# Reading a nanobody interface on a STAS domain, mutation by mutation

The target is a STAS domain-containing protein from Iodobacter.

Target sequence: MSLLLEHHNGQTLARLQGELTIFNVAEAQDDLLNLLNHDEVIIDLSEVSELDSCGAQLLAILQAEAINTGKSIALFTLDPAMKHTFQNLGVMVCSKLPTEAHHDGS

Starting nanobody, numbered sequentially from its first residue: QVQLQESGGGLVQAGGSLRLSCAASGSTSSFIRMGWYRQAPGKQRELLASISDSGSAYYADSVKDRFTISRDNAKNTVYLQINSLKPEDTAVYYCNSAYLRAGPYVEEYWGQGTQVTVSS

Structure prediction before any mutation:
């Protein structure tokens, strides 16, 4: 798992690559926790090859800790299945879903 | 305003190839990721591939051996090369781009779709 910080128009984008699973979440934890040194971060999950429930829970905990300290960590993914998973966990995803009228039952 | 225009779809025989193109209009460099999806009749829309502004790509497992995404930043255009086509690849193919806004949040823009039909 690798994590690269980029700046786009003054916004911090944390690009995550590789796996975030039970097999590596302990190794990834410090790098992810260091994101709390920023007031606002978007974590780009577009190149995450595997995400299990342990990885998703770590990201949920990180977002909750950001809120508790007056900060913001939001998740970005283009994968509709991953978007749906985070919605079910109550984790904020910062991108518009492709079929927003669909969510309202239409 | 950002607009996406797709091209390159059509009818092709099984085993053939197509190259899809998606040109993004507008004068901004905030497109952090562009991607291709497809939707077959009766199925959910699925992400096939995406590519970052630095050229780093993602592929869904179902297509990683047959499809190649590329990007020309000077033209603000993303391409999808689709090889060894099967009747199961028949679908409408959609281009998507992710634009980073202040706030911060990501706006997604969609093309109108281009039909790919693979005959046996």
């Amino acid at each position: 798992m690798s994590l690269l910080l980029e700046h786009h128009n003054g916004q911090t984008l944390a690009r995550l690559q590789g796996e975030l699973t039970i097999f590596n979440v302990a190794e990834a934890q410090d790098d992810l926790l260091n994101l709390l040194n920023h007031d606002e971060v978007i974590i780009d999950l577009s190149e995450v090859s595997e995400l299990d429930s342990c990885g998703a829970q770590l990201l949920a905990i990180l977002q909750a800790e950001a809120i508790n300290t007056g900060k913001s960590i939001a998740l970005f993914t283009l994968d509709p299945a991953m978007k749906h998973t985070f919605q079910n966990l109550g984790v904020m995803v910062c991108s518009k879903l492709p079929t927003e009228a669909h969510h309202d039952g239409s | 305003q950002v607009q996406l225009q797709e091209s390159g779809g059509g009818l092709v025989q099984a085993g053939g190839s197509l190259r899809l193109s998606c040109a993004a209009s507008g004068s901004t460099s905030s497109f952090i990721r562009m991607g291709w999806y497809r939707q077959a009749p009766g199925k959910q829309r699925e992400l096939l591939a995406s590519i970052s502004d630095s050229g780093s790509a993602y592929y869904a497992d179902s297509v990683k051996d047959r499809f190649t995404i590329s990007r020309d930043n000077a033209k603000n255009t993303v391409y999808l090369q689709i090889n060894s086509l099967k009747p199961e690849d028949t679908a409408v193919y959609y281009c998507n781009s992710a634009y980073l806004r202040a706030g911060p949040y990501v706006e997604e823009y969609w093309g109108q779709g281009t039909q790919v039909t693979v005959s046996s």

Everything reported here, from the shapes of the complexes to the gains and losses in binding, was computed; nothing was measured at the bench.

## Ile32→Asn and Val106→Ile

A quick pass on Ile32→Asn with Val106→Ile: the pair seemed to hurt binding, by a large predicted margin. In CDR1, the binder's Ile32 had packed against the target's His8, Leu13 and Phe76, and Asn32 kept no steady contact with the target. In CDR3, Val106 had touched the target's Phe76 and Cys94 and paired backbone to backbone with Cys94. Ile106 kept Phe76 but paired with Ser95 and Leu97 instead, and the whole binder shifted. A likely factor is that polar Asn is a poor replacement for a greasy side chain among hydrophobic neighbors, though the two mutations can't be separated. The starting design remained the current lead.

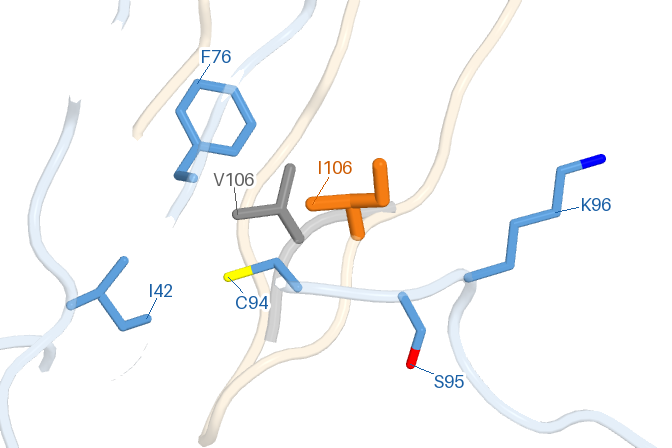
Close-up of Val106→Ile, with the old side chain in gray, the new one in orange and the target's Ile42, Phe76, Cys94, Ser95 and Lys96 in blue. Here and below, any dashes link polar atoms that lie close in one sampled model; the text goes by what most predictions agree on, which may be fewer bonds.

## Asp53→Phe, Ala98→Arg, Gly103→Phe and Pro104→Ile

With Asp53→Phe, Ala98→Arg, Gly103→Phe and Pro104→Ile in place, predicted binding fell steeply. In the lead, CDR2's Asp53 formed a salt bridge with the target's Arg15, although it also sat near the like-charged Glu6. In CDR3, Ala98 packed on the target's Phe76, Pro104 on Gln11, Glu40 and Ile42, and Gly103 only grazed Gln11 and Glu40. The model found no trustworthy arrangement for this mutant, so its new contacts can't be read. Losing the negative charge opposite Arg15 may have contributed, but nothing isolates any of the four. The lead stayed unchanged.

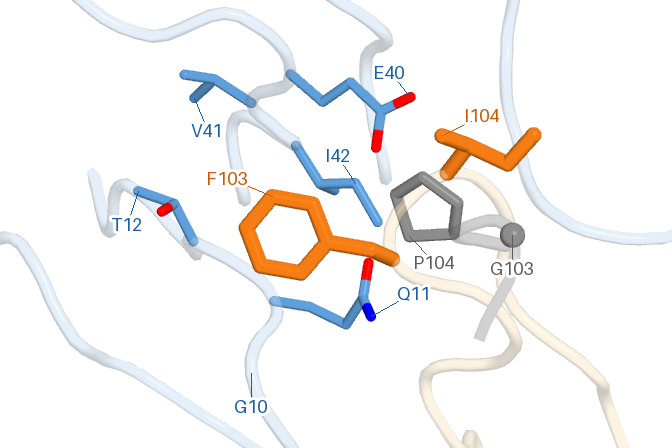
Close-up of Pro104→Ile and Gly103→Phe laid onto the earlier design's pose, near the target's Gly10, Gln11, Thr12, Glu40, Val41 and Ile42.

## Ala98→Met and Gly103→Thr

The annotation for Ala98→Met with Gly103→Thr: affinity-reducing, and strongly so by prediction. Both positions are in CDR3. Ala98 rested on the target's Phe76, while Gly103, with no side chain, made only light contact with Gln11 and Glu40. Again the mutant's placement was too uncertain to interpret. Both replacements are bulkier, and perhaps at least one didn't fit, but the contacts can't show which. The starting design was still the lead.

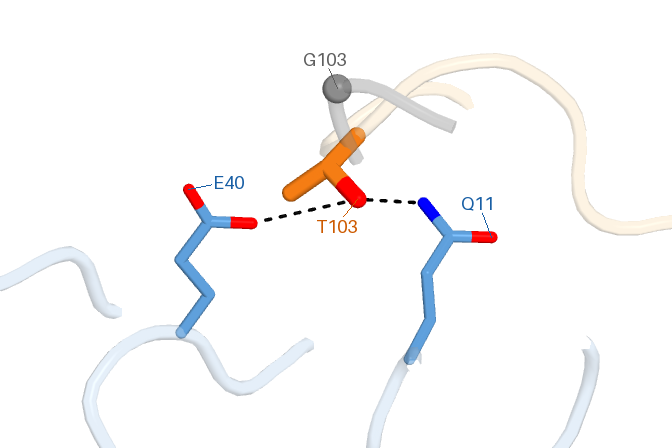
Close-up of Gly103→Thr laid onto the earlier design's pose, near the target's Gln11 and Glu40.

## Ser54→Arg and Gly103→Phe

It was Ser54→Arg with Gly103→Phe that was evaluated next, and the result was predicted to be a tighter binder of the target than the current lead. CDR2's Ser54 had made no steady contact; Arg54 packed on the target's Glu6 and formed a salt bridge with it. In CDR3, Phe103 packed across Glu40, Val41, Ile42, Ser72, Ile73 and Ala74 of the target, and its backbone hydrogen-bonded to Gln11. The backbone pairing of Val106 with Cys94 was lost, and Pro104 moved from Glu40 and Ile42 to Met92. The gain plausibly reflects opposite charges meeting at one site and a large aromatic ring covering a mostly hydrophobic patch at the other, in unknown shares. Both mutations were carried forward in a new lead.

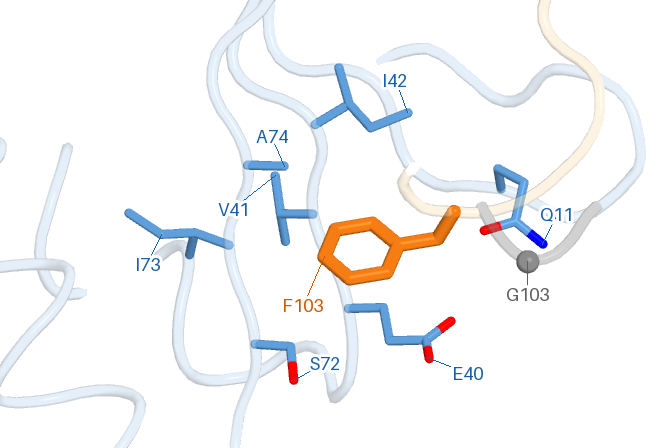
Close-up of Gly103→Phe, near the target's Gln11, Glu40, Val41, Ile42, Ser72, Ile73 and Ala74.

## Gly35→Ala, Ala57→Ser, Tyr99→His and Tyr105→Ser

Gly35→Ala, Ala57→Ser, Tyr99→His and Tyr105→Ser in the binder: likely a better binder than the current lead, by prediction. Yet little changed where the mutations were made. Ala35 in CDR1 just brushed the target's Leu78, Ser57 in CDR2 touched Glu47 as lightly as Ala57 had, and His99 in CDR3 reached nothing, like Tyr99 before it. Tyr105, also in CDR3, had packed on the target's Leu97 and Pro98, and Ser105 gave that up. Elsewhere, Asp53 gained a hydrogen bond to His8 and Tyr58 packed on Glu47, while Ile32 lost a backbone hydrogen bond to Arg15. These mixed changes don't explain the gain. All four mutations joined the lead.

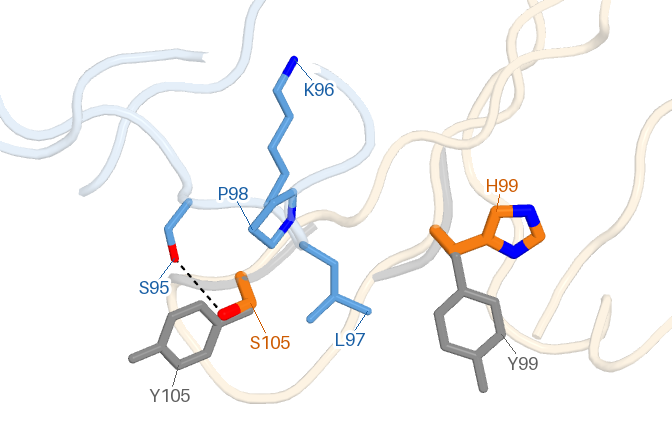
Close-up of Tyr105→Ser and Tyr99→His, near the target's Ser95, Lys96, Leu97 and Pro98.

## Arg54→His and Glu108→Asp

A quick pass on Arg54→His with Glu108→Asp: the pair seemed to hurt binding badly, by prediction. Arg54 in CDR2 had held the target's Glu6 through a salt bridge; His54 only skimmed Glu6 and His8. Glu108 in CDR3 had made a salt bridge with the target's Lys83. Asp108 carries the same charge on a shorter side chain, and it merely touched Phe76. The binder also shifted. Losing both salt bridges is a reasonable explanation for the drop, though the shares are unknown. The lead kept Arg54 and Glu108.

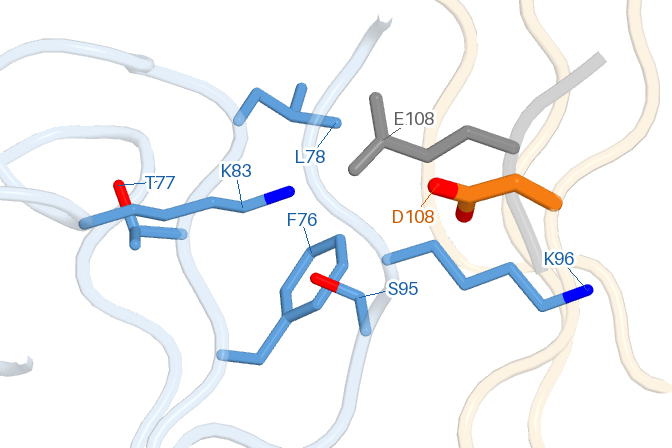
Close-up of Glu108→Asp, near the target's Phe76, Thr77, Leu78, Lys83, Ser95 and Lys96.

## Arg54→Lys and Glu108→Pro

With Arg54→Lys and Glu108→Pro in place, predicted binding fell by a wide margin. Lys54 kept the positive charge facing the target's Glu6, whereas Pro108 removed the negative charge that had paired with Lys83. No reliable pose emerged, so the fate of either contact is unknown. The missing charge at 108 is a plausible contributor, but the mutations were only tested together. The lead carried on as before.

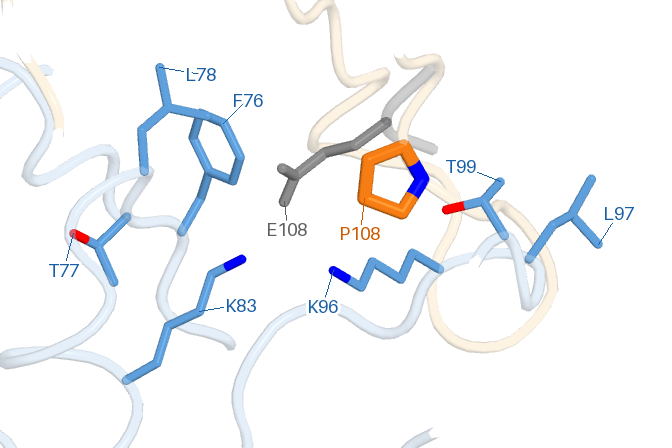
Close-up of Glu108→Pro laid onto the earlier design's pose, near the target's Phe76, Thr77, Leu78, Lys83, Lys96, Leu97 and Thr99.

## Arg54→Asn and Glu108→Tyr

The annotation for Arg54→Asn with Glu108→Tyr: affinity-reducing, again with a large predicted loss. Asn54 is polar but uncharged, so it can't form a salt bridge with the target's Glu6. Tyr108 is large and aromatic, but it too lacks the charge that Glu108 offered to Lys83. The model was unsure where this mutant sits, so the best inference is simply that two charge pairings were given up. Neither mutation was kept.

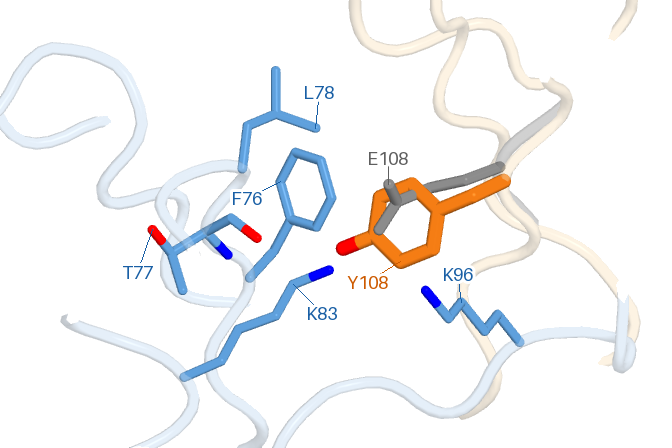
Close-up of Glu108→Tyr laid onto the earlier design's pose, near the target's Phe76, Thr77, Leu78, Lys83 and Lys96.

## Tyr58→Phe and Ala102→Pro

It was Tyr58→Phe with Ala102→Pro that was evaluated here, and the mutant was predicted to bind the target more tightly than the current lead. Tyr58 in CDR2 had packed on the target's Glu47. Phe58, the same ring without its hydroxyl, packed on Glu47, Val48 and Ser49. Pro102 in CDR3 brushed Gln11 just as Ala102 had, and Glu108 gained packing on Leu78. The broader contact of the less polar ring may account for some of the gain, though Pro102 could have helped in ways the contacts don't show. Both mutations entered the lead.

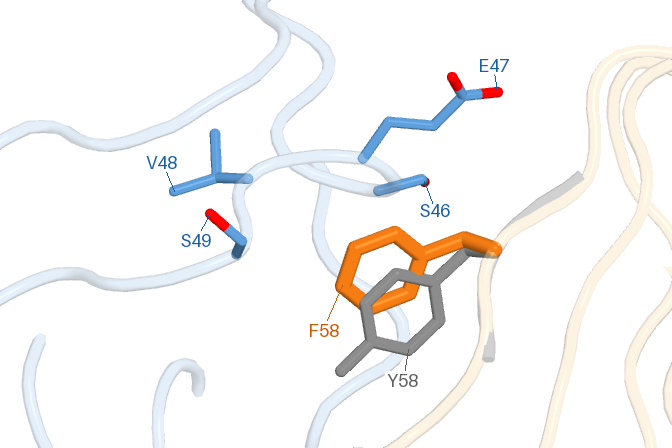
Close-up of Tyr58→Phe, near the target's Ser46, Glu47, Val48 and Ser49.

## Ser30→His and Leu100→Gln

Ser30→His and Leu100→Gln in the binder: likely a much poorer binder than the current lead, according to the prediction. In CDR1, His30 packed on the target's Asn9, where Ser30 had only grazed His8 and Asn9. In CDR3, Leu100 had packed on His8; Gln100 instead hydrogen-bonded to Gln11 and packed on Ile42. So both new side chains found partners, but Phe103 lost its packing on Ile73 and Val106 its backbone pairing with Cys94. Those losses nearby may have outweighed the local gains. The lead was not changed.

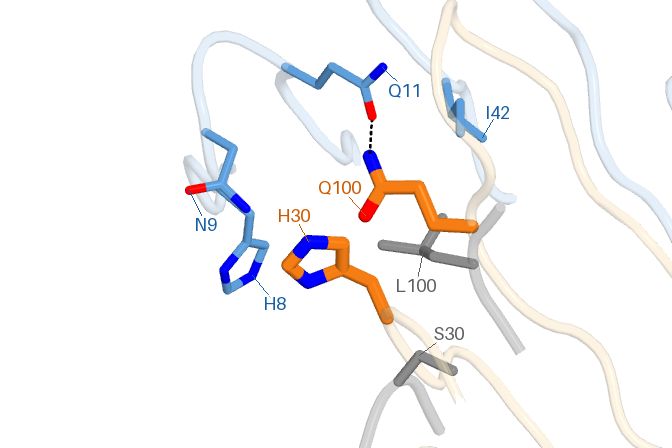
Close-up of Leu100→Gln and Ser30→His, near the target's His8, Asn9, Gln11 and Ile42.

## Arg33→Ile and Arg54→Lys

A quick pass on Arg33→Ile with Arg54→Lys: the two seemed to hurt binding, with a large predicted drop. CDR1's Arg33 had formed a salt bridge with the target's Glu47 and packed on Ser46, Glu47 and Leu78, despite sitting near the like-charged Arg15. Ile33 packed on Phe76 and Leu78 but could not replace the charge pairing. Lys54 still packed on Glu6, without the salt bridge Arg54 had made. The loss of both salt bridges fits the result. The lead retained both arginines.

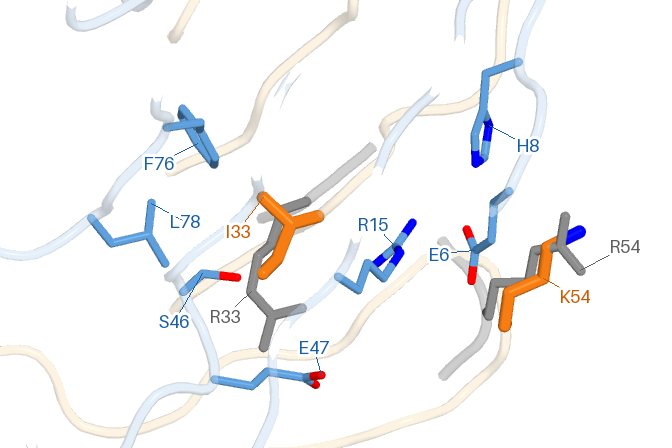
Close-up of Arg33→Ile and Arg54→Lys, near the target's Glu6, His8, Arg15, Ser46, Glu47, Phe76 and Leu78.

## Ser56→Tyr, Phe58→Met, Phe103→Ser and Val106→Arg

With Ser56→Tyr, Phe58→Met, Phe103→Ser and Val106→Arg in place, predicted binding dropped sharply. Ser56 in CDR2 had hydrogen-bonded to the target's Glu47, next to Phe58's packing. In CDR3, Phe103 had covered the patch around Val41, Ile42 and Ile73, and Val106 had packed on Phe76 and Cys94. The mutant had no dependable pose. Small, polar Ser103 can't cover what Phe103 did, which may be part of the story, but four mutations at once leave the blame unassigned. None was carried forward.

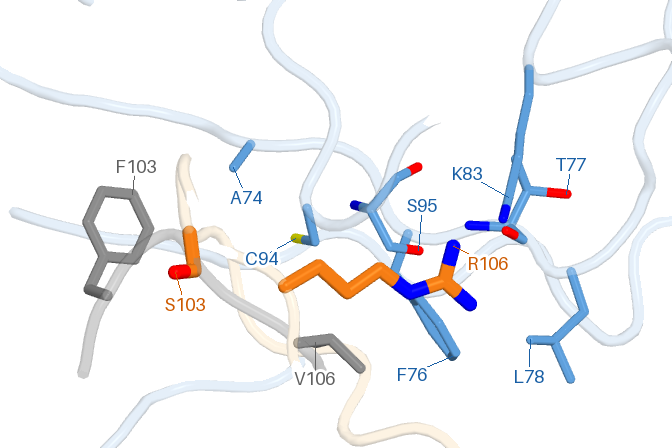
Close-up of Phe103→Ser and Val106→Arg laid onto the earlier design's pose, near the target's Ala74, Phe76, Thr77, Leu78, Lys83, Cys94 and Ser95.

## Ser29→Arg and Phe58→Ile

The annotation for Ser29→Arg with Phe58→Ile: affinity-reducing, with a large predicted effect. In CDR1, Ser29 had lightly touched the target's Asn9, and Arg29 held no steady contact. In CDR2, Ile58 only skimmed Ser46 and Glu47, where Phe58 had packed on Glu47, Val48 and Ser49. Val106 also lost its backbone pairing with Cys94. Ile is hydrophobic but lacks the flat ring, which may be why the packing thinned. The lead kept Ser29 and Phe58.

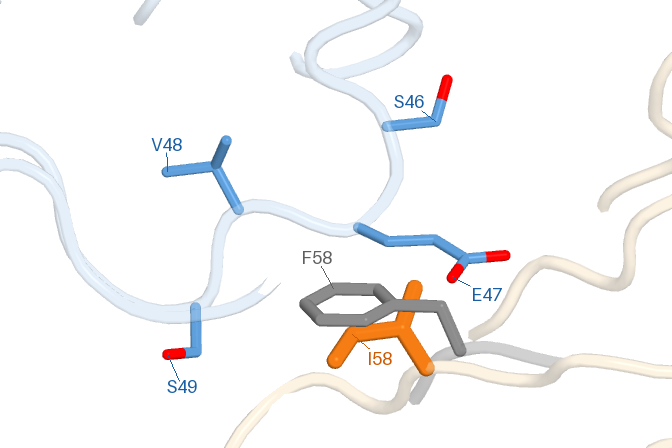
Close-up of Phe58→Ile, near the target's Ser46, Glu47, Val48 and Ser49.

## Phe58→Met, Pro102→Thr, Phe103→Ile and Ser105→Tyr

It was Phe58→Met, Pro102→Thr, Phe103→Ile and Ser105→Tyr that were evaluated together, and the mutant was predicted to be a looser binder of the target than the current lead. Met58 held on to Glu47 alone. Ile103 lost steady contact with the target altogether, giving up the whole patch Phe103 had covered. There were compensations in CDR3: the backbone of Thr102 hydrogen-bonded to Gln11, and Tyr105 packed on Lys96. The smaller, non-aromatic Ile103 probably cost the most visible contact, but the result belongs to all four mutations. The lead stood.

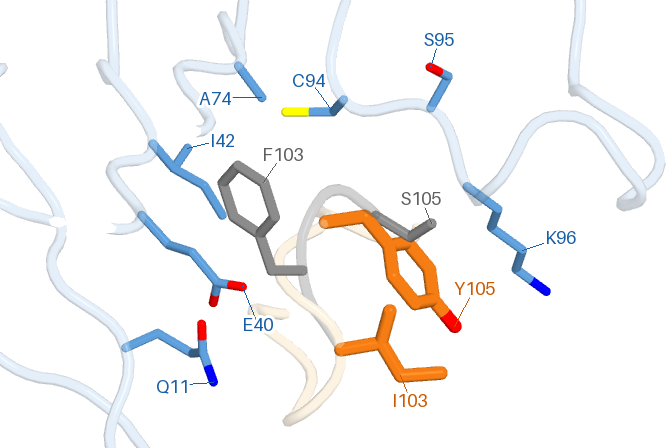
Close-up of Phe103→Ile and Ser105→Tyr, near the target's Gln11, Glu40, Ile42, Ala74, Cys94, Ser95 and Lys96.

## Arg33→Glu and Ser56→Tyr

Arg33→Glu and Ser56→Tyr in the binder: likely a far poorer binder than the current lead, by prediction. Arg33 had paired with the target's Glu47, and Ser56 had hydrogen-bonded to the same residue. Glu33 reverses the charge, placing negative near negative, which is a plausible source of trouble. No pose was clear enough to confirm it, and Tyr56 may have contributed. Neither mutation was adopted.

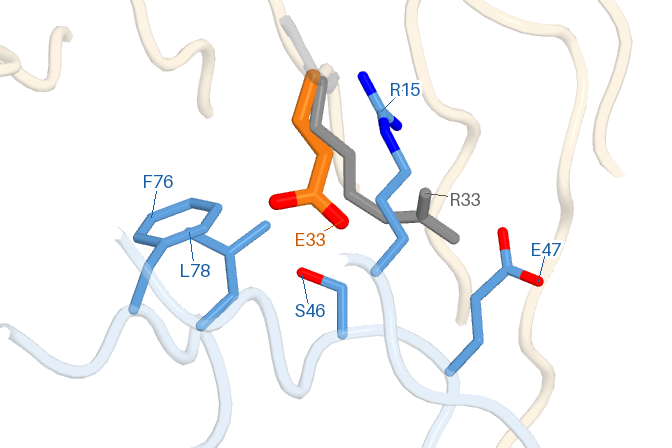
Close-up of Arg33→Glu laid onto the earlier design's pose, near the target's Arg15, Ser46, Glu47, Phe76 and Leu78.

## Phe58→Arg and Ser105→Leu

A quick pass on Phe58→Arg with Ser105→Leu: the pair seemed to hurt binding, by a plain predicted margin. Arg58 still packed on the target's Glu47 and Ser49 but lost Val48, and Leu105 gained packing on Leu97. Meanwhile, Arg33 no longer packed on Glu47, and Val106 lost its backbone pairing with Cys94. Perhaps a second positive side chain near Glu47 disturbed Arg33's place there. The lead was left as it was.

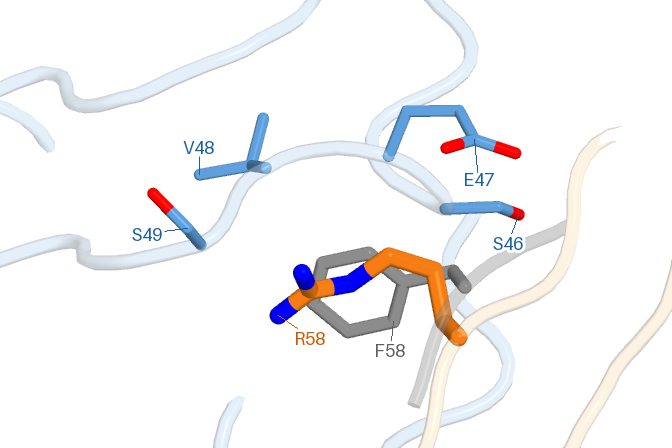
Close-up of Phe58→Arg, near the target's Ser46, Glu47, Val48 and Ser49.

## The best design

The best design overall is the lead that emerged from Tyr58→Phe with Ala102→Pro. It also carries Ser54→Arg, Gly103→Phe, Gly35→Ala, Ala57→Ser, Tyr99→His and Tyr105→Ser, and it is predicted to bind far better than the starting nanobody.

Final sequence: QVQLQESGGGLVQAGGSLRLSCAASGSTSSFIRMAWYRQAPGKQRELLASISDRGSSFYADSVKDRFTISRDNAKNTVYLQINSLKPEDTAVYYCNSAHLRPFPSVEEYWGQGTQVTVSS

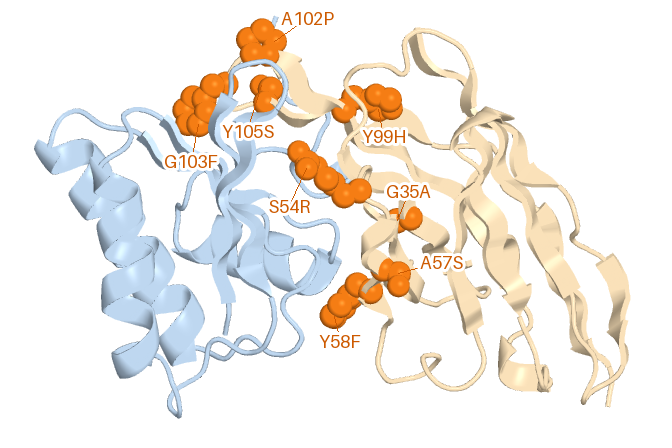
The whole final complex, with the target in pale blue, the binder in pale orange and the side chains that differ from the start as orange spheres.

## What this target wants from a binder

The predictions favor matching the target's charges. Arg54 faces Glu6, Arg33 faces Glu47, Asp53 faces Arg15 and Glu108 faces Lys83. Every mutant that altered one of these charged residues was predicted to lose, even when the charge was kept, as with Lys54 or Asp108. Each was tested alongside other changes, so the cost of any single swap remains uncertain.

They also favor a large aromatic side chain at 103, over the patch formed by Glu40, Val41, Ile42, Ser72, Ile73 and Ala74. Phe103 is no guarantee, since it also appeared in a failed early combination, but the mutants that later replaced it with Ser or Ile fared worse. At 58, Phe looks preferable to Tyr, Met, Ile or Arg beside Glu47, Val48 and Ser49, with the same caution about shared mutations.

Around Phe76, the favored residues are modest and hydrophobic: Ile32, Ala98 and Val106. Leu100 on His8 and Ser56 beside Glu47 also look worth keeping. What to avoid, on these predictions, is a polar residue at 32 or 100, a bulkier one at 98 or 56, or a lost or reversed charge at 33, 54 or 108.